The target was the nickel uptake substrate-specific transmembrane region from Calycomorphotria hydatis, or possibly one domain of it. Its site was a set of strands and adjoining loops that mixed aromatic, small polar and charged side chains.

Target sequence: MILAHSIVCLSAISGCSQQETFLVVPVSGKVLLDGKPLSNMTVYFNPKEFVEEDSVVAGWPSSGTTDEEGKYVLMVARKGGGRGAMPGTHRVTITDNTVDVDKPSRVPERQLQGLEFVVPPDGTESADFFLTSKK

The starting binder was a nanobody of 121 residues: EVQLVESGGGLVQAGGSLRLSCAASGRTSYIFRMGWFRQAPGKERTFVARIEVFDGNTYYADSVKGRFTISRDNAKNTVYLQMNSLKPEDTAIYYCAAWSWGRDGDTYTYWGQGTQVTVSS

Structure prediction before any mutation:
């Protein structure tokens, strides 16, 4: 469980970084296609219930990109963001980074519809998505 | 809502260069991805390049790798496409796109109106 606060000013060469103002917990997992690791997939966790009031942000999305073993680790999806994601229910968006003009997604679009994940209070290493190439 | 305005298109000879810009305004704090697509006459709109806002990772269509570079200025909410070694095949309307988080957890895609790039032989 990681609580983040404070602004740290670096040397005169670069600007300041800002720590998270909301609770995050470690989250990692895998993306598999037909039981095999699926690399180069960017996974976004967008919290379903956060409040934006004036200049206060109650939470923020997190993301990670899968490696050659299909594994990803979430980081808060903004510059200088810390490792983890907020607890609770998230809508999950997965993007196949290999898509091109004559290279359709390796994953049928319907497999990516309506994905959700509930991040436990202490985090998880098992935020796994088991996808299939069937239509 | 997010509004996108492209600029920098024009006519250029083969082998030349152009730099496109796309300025985002409105609800820009939740933009997490920006990119460029293009549409040649009579063809479908196709991916060119995109950039992930928070980590700066970039992705390119095979047809433009090594020639085009996407970059972003965080302070201005502006994305750029540097296009070098232009070929007649690059002639198209270039569209800026932005992907943004909604307050409900959904993802929304916004498009600019496009800027014409014409590459003559």
């Amino acid at each position: 469980m990681i609580l983040a606060h404070s602004i740290v000013c670096l040397s005169a060469i670069s600007g300041c970084s800002q720590q998270e103002t909301f609770l995050v917990v470690p989250v990692s997992g895998k993306v598999l296609l037909d039981g095999k690791p699926l690399s180069n997939m960017t996974v976004y966790f967008n919290p379903k219930e956060f409040v934006e009031e004036d200049s206060v942000v109650a939470g923020w999305p997190s993301s990670g990109t899968t490696d050659e073993e299909g594994k990803y680790v979430l980081m808060v999806a903004r510059k200088g963001g810390g490792r983890g994601a907020m607890p609770g229910t998230h809508r999950v968006t997965i993007t196949d980074n290999t898509v091109d003009v004559d290279k359709p997604s390796r994953v049928p679009e319907r497999q990516l519809q309506g994905l959700e994940f509930v991040v436990p209070p202490d985090g998880t290493e098992s935020a796994d998505f088991f996808l299939t190439s069937k239509k | 809502e997010v509004q996108l305005v492209e600029s920098g298109g024009g006519l250029v000879q083969a082998g030349g260069s152009l730099r496109l810009s796309c300025a985002a305004s409105g609800r820009t704090s939740y933009i997490f991805r920006m990119g460029w697509f293009r549409q040649a006459p009579g063809k479908e709109r196709t991916f060119v390049a995109r950039i992930e806002v928070f980590d700066g990772n970039t992705y390119y269509a095979d047809s433009v790798k090594g020639r085009f570079t996407i970059s972003r200025d965080n302070a201005k909410n502006t994305v750029y496409l540097q296009m070098n070694s232009l070929k007649p095949e690059d002639t198209a309307i270039y569209y800026c796109a932005a992907w943004s988080w909604g307050r409900d957890g959904d993802t929304y895609t916004y498009w600019g109106q496009g800027t014409q790039v014409t590459v003559s032989s």

All structures and binding effects described here were computed, not measured. Residues were numbered sequentially along each chain, without an antibody scheme.

When Y30G was introduced into the starting design in trial 1, predicted binding declined sharply. In CDR1, Tyr30 had rested against target Phe50 and Trp60 and hydrogen-bonded to target Glu52. With glycine, no reliable complex was modelled, plausibly because no side chain remained to reach these residues.

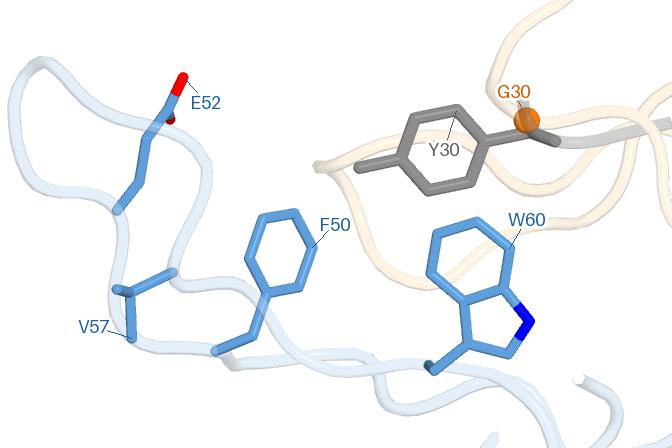
Y30G near target Phe50, Glu52 and Trp60, with the old side chain in gray, the new residue in orange and the target in blue. Each close-up shows one of several predicted models, with close polar atoms joined by dashes; the text goes by what most predictions agree on, which may be fewer bonds.

Per the model, Y30R/D104R in trial 2 probably enhanced recognition of the target, and it became the current lead. Binder Arg30 still lay against target Trp60 and formed a salt bridge with target Glu52. In CDR3, Asp104 had only grazed target Arg91, and Arg104 grazed both Arg91 and Lys48. The salt bridge offered a plausible explanation, but neither change was tested alone.

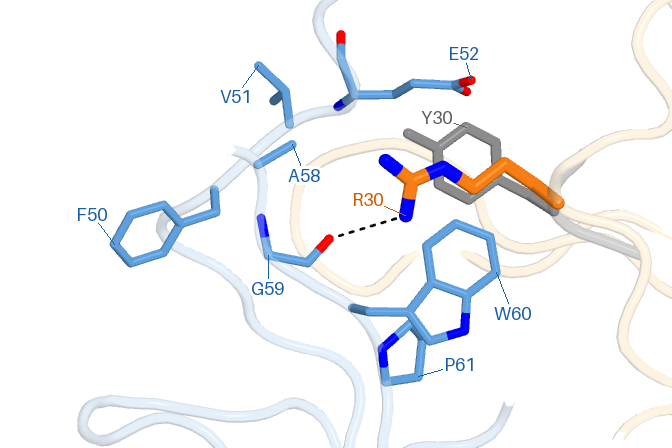
Y30R beside target Glu52 and Trp60.

The change in trial 3 was R27K/G105R, and the predicted hold on the target was far looser. Arg27 in CDR1 had no lasting target contact, while the backbone of Gly105 in CDR3 had hydrogen-bonded to target Asn46. The variant could not be placed with confidence. Arginine may have crowded the glycine's position, though the two changes were not separated.

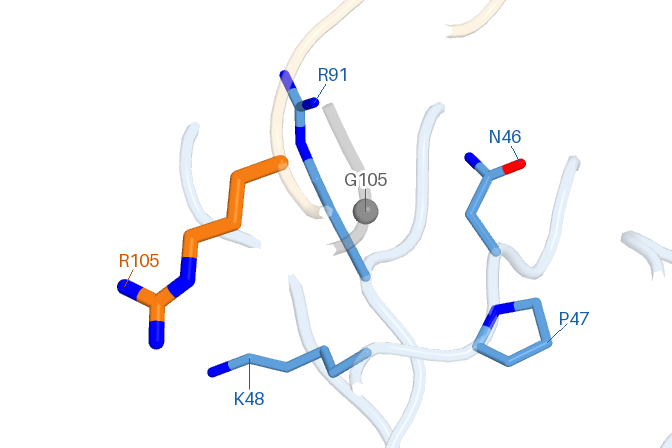
G105R near target Asn46, Lys48 and Arg91.

Variant F54Q, in trial 4, was predicted to lower affinity greatly. Phe54 in CDR2 had packed against target Ala77 and Arg78, and the glutamine variant had no convincing bound arrangement. A polar amide was probably a poor substitute for a ring against alanine and the nonpolar stretch of arginine.

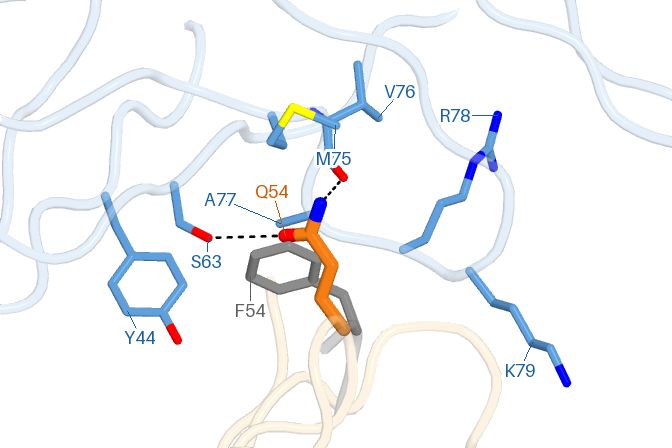
F54Q beside target Ala77 and Arg78.

When Y59D entered the current lead in trial 5, modelled binding fell steeply. Tyr59 in CDR2 had both leaned on and hydrogen-bonded to target Asn97. Aspartate gave no dependable complex, perhaps because it could not reproduce that pairing of ring and hydroxyl.

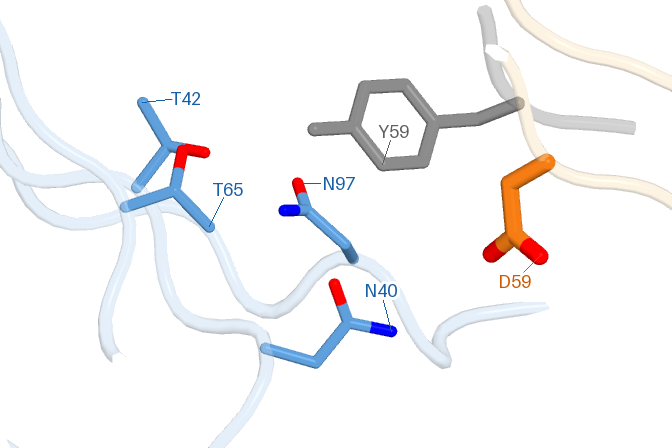
Y59D near target Thr42 and Asn97.

According to the model, D106L in trial 6 probably left recognition intact, and the current lead was kept. Leucine exchanged this CDR3 position's salt bridge with target Arg91 for packing against the same residue. Binder Arg104 gained a backbone hydrogen bond to Arg91, while binder Trp101 lost its packing on target Asn46. Gains and losses apparently balanced, suggesting that the negative charge was replaceable.

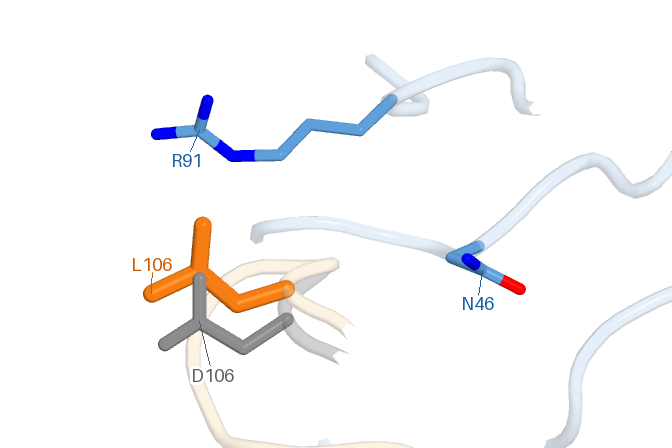
D106L beside target Asn46 and Arg91.

In trial 7 the change was R50T, and the computed hold was looser. Arg50 in CDR2 had hydrogen-bonded to target Asn97, whereas threonine, probably too short, made no consistent contact. Binder Arg33 switched its hydrogen bond from target Thr95 to Asn97, and binder Tyr59 lost its own bond to Asn97. Arg50 thus seemed to support a wider polar network.

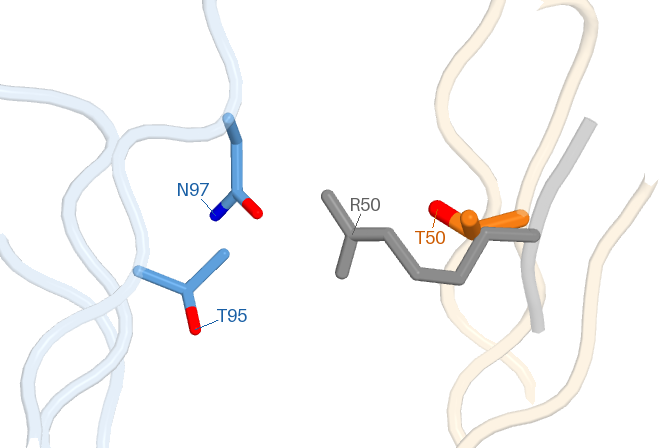
R50T near target Thr95 and Asn97.

Variant R50Y, in trial 8, was predicted to be strongly affinity-lowering. It removed the arginine that bonded to target Asn97 and yielded no trustworthy complex. Together with threonine, this suggested that a hydroxyl, on either a short or a bulky side chain, could not replace arginine's flexible reach and charged tip.

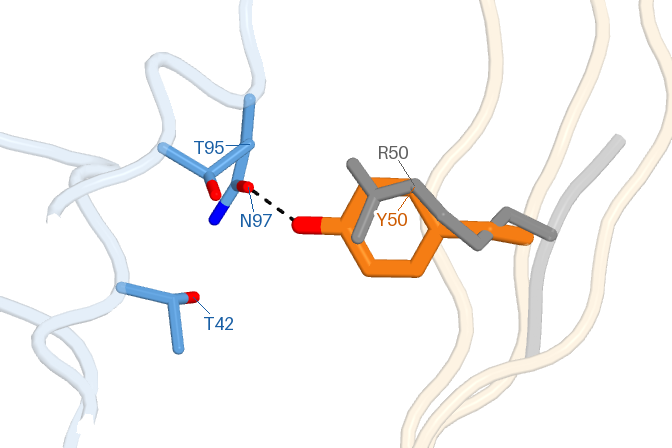
R50Y near target Thr42, Thr95 and Asn97.

When R103F/G105R was introduced in trial 9, predicted binding dropped severely. In the current lead's CDR3, Arg103 only brushed target Val51, and Gly105 made its backbone bond to target Asn46. The variant's placement was uncertain. Both trials containing G105R had now fared badly, which cast suspicion on it without isolating it.

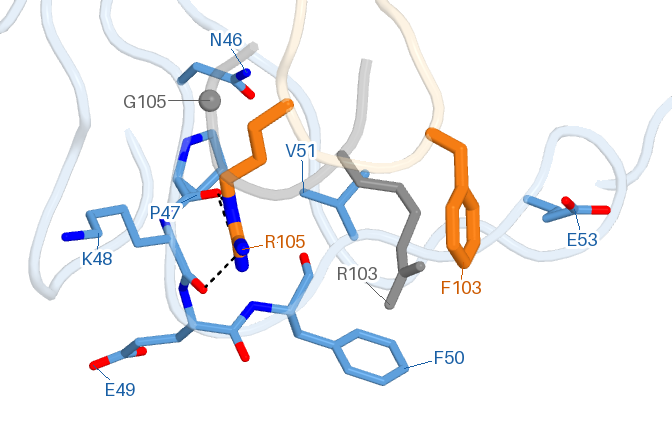
R103F/G105R near target Asn46, Lys48 and Val51.

Per the model, D106Y in trial 10 probably improved recognition, and it joined Y30R/D104R in the current lead. In place of the salt bridge, binder Tyr106 packed against and hydrogen-bonded to target Arg91, and made a backbone bond to target Asn46. Binder Phe54 gained packing on target Tyr44, while binder Trp101 lost it on Asn46. Since leucine had only broken even, tyrosine's advantage may have come from combining packing with hydrogen bonding.

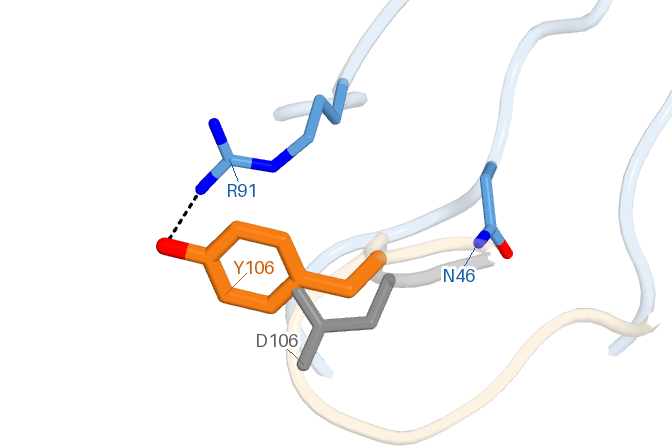
D106Y beside target Asn46 and Arg91.

Trial 11 made the change D55F, and the predicted hold was tighter, so it was carried into the current lead. Asp55 in CDR2 had no stable partner, but phenylalanine settled against target Ser63, Met75 and Ala77. Binder Phe54 gave up packing on target Tyr44 and Ser63. Covering this largely nonpolar patch probably outweighed that loss.

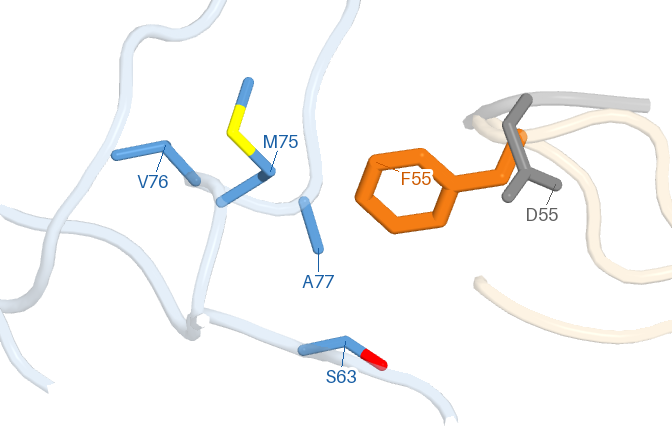
D55F beside target Ser63, Met75 and Ala77.

Variant R104N, in trial 12, had a much lower expected affinity. Binder Arg104 had made a backbone hydrogen bond to target Arg91, whereas asparagine merely skimmed target Pro47, Lys48 and Arg91. Binder Phe55 also lost its packing on target Ser63. The side chain may have acted indirectly, by influencing the shape of CDR3.

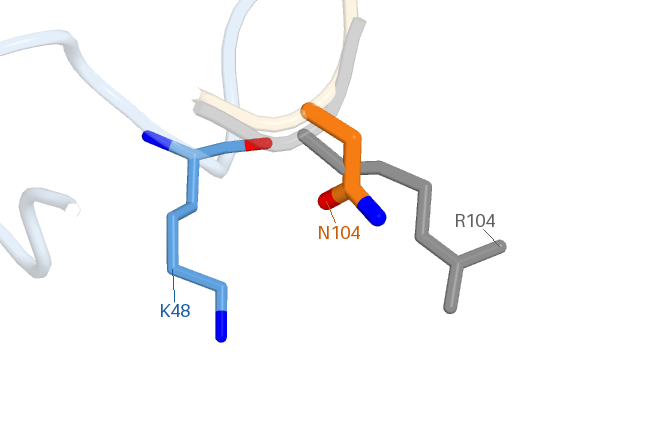
R104N near target Lys48.

When Y59R was put into the current lead in trial 13, modelled binding declined drastically. The binder tyrosine had packed and bonded with target Asn97, and no reliable complex emerged without it. With both charges now faring poorly here, the missing phenol ring seemed the likely common cause.

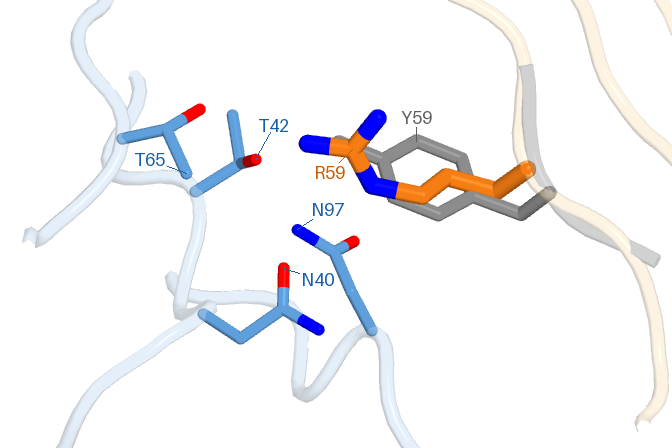
Y59R near target Thr42, Thr65 and Asn97.

The model indicated that S29V in trial 14 probably impaired recognition greatly. Serine and valine at this CDR1 position both made only glancing contact with target Trp60, and binder Phe55 lost its packing on target Ser63. The contacts did not explain so large a decline.

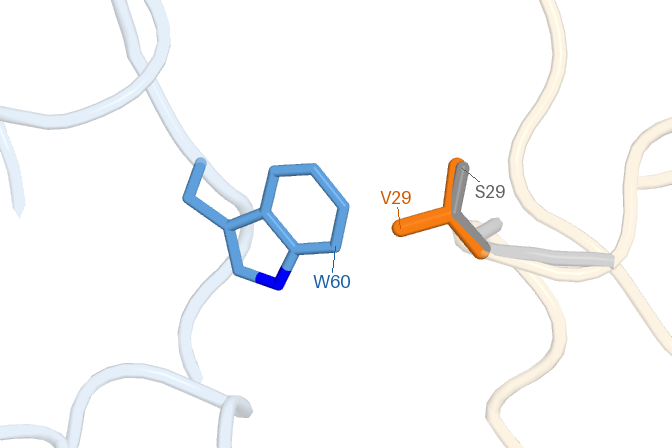
S29V near target Trp60.

The change in trial 15 was F54D, and the computed hold was much looser. Binder Phe54 had still rested on target Ala77 and Arg78, and the aspartate variant found no credible placement despite the nearby positive charge. As with glutamine, the result pointed to a need for nonpolar packing.

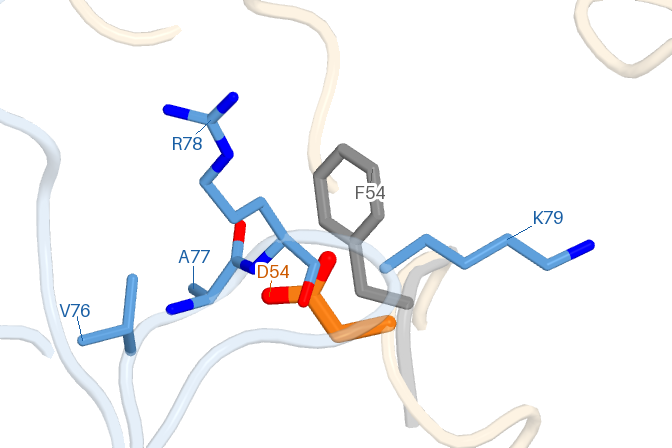
F54D laid onto the earlier design's pose, near target Ala77, Arg78 and Lys79.

Variant S29R/Y106N, in trial 16, was predicted to reduce affinity severely. Binder Arg29, like serine, hardly met target Trp60. Binder Asn106 kept the hydrogen bond to target Arg91 and made a backbone bond to target Asn46, but lacked tyrosine's packing. Packing on target Trp60 passed from binder Trp101 to Arg30, and on target Val101 from binder Thr46 to Phe47, while binder Phe55 left target Ser63. Either change, or both, could have been responsible.

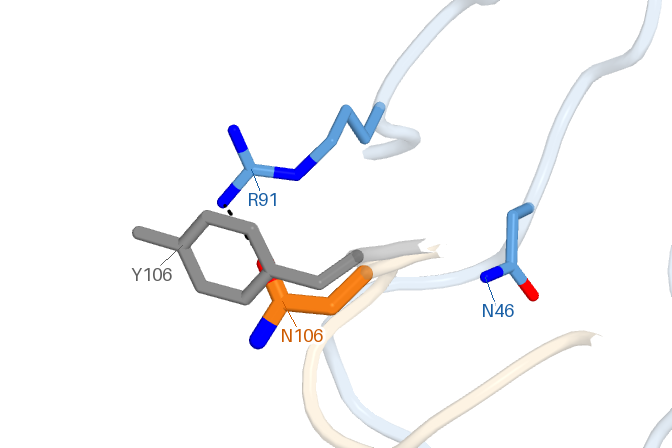
Y106N beside target Asn46 and Arg91.

The best design overall was Y30R/D55F/D104R/Y106 in place of Asp106, the current lead since trial 11. It had a confidently modelled interface and was predicted to bind far better than the start: EVQLVESGGGLVQAGGSLRLSCAASGRTSRIFRMGWFRQAPGKERTFVARIEVFFGNTYYADSVKGRFTISRDNAKNTVYLQMNSLKPEDTAIYYCAAWSWGRRGYTYTYWGQGTQVTVSS

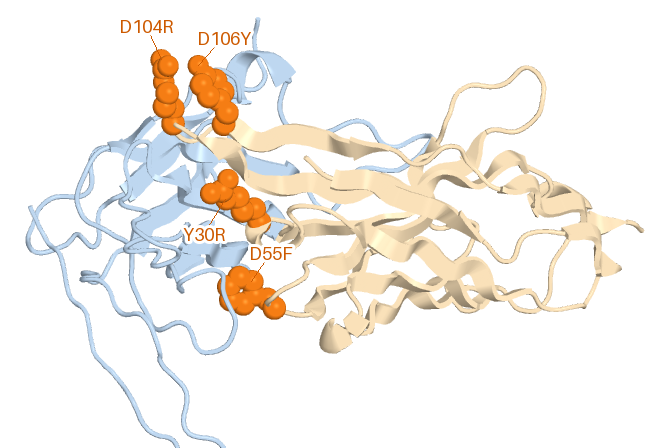
The whole final complex, with the target in pale blue, the binder in pale orange and the side chains changed by Y30R/D55F/D104R/D106Y as orange spheres.

The predictions favored a binder with aromatic packing beside a precise polar network. In CDR2, that meant Phe54 and Phe55 on the patch around target Ala77, with Arg50 and Tyr59 bonding to target Asn97. In CDR3, they favored arginine at 104 and a side chain at 106 that could both pack and hydrogen-bond with target Arg91. Binder Arg30 complemented target Glu52, although its benefit was seen only together with D104R.

Several untested binder positions also carried the interface: Phe32, Glu52 and Trp101 met target Tyr44, Arg33 met target Thr95, and framework Thr46 and Asp62 met target Val101 and Asp100, respectively. The predictions argued against glycine at binder position 30, threonine or tyrosine at 50, polar residues at 54, charges at 59, asparagine at 104 and valine at 29. Less certainly, because they appeared only in paired changes, they also disfavored G105R and the combination S29R/Y106N.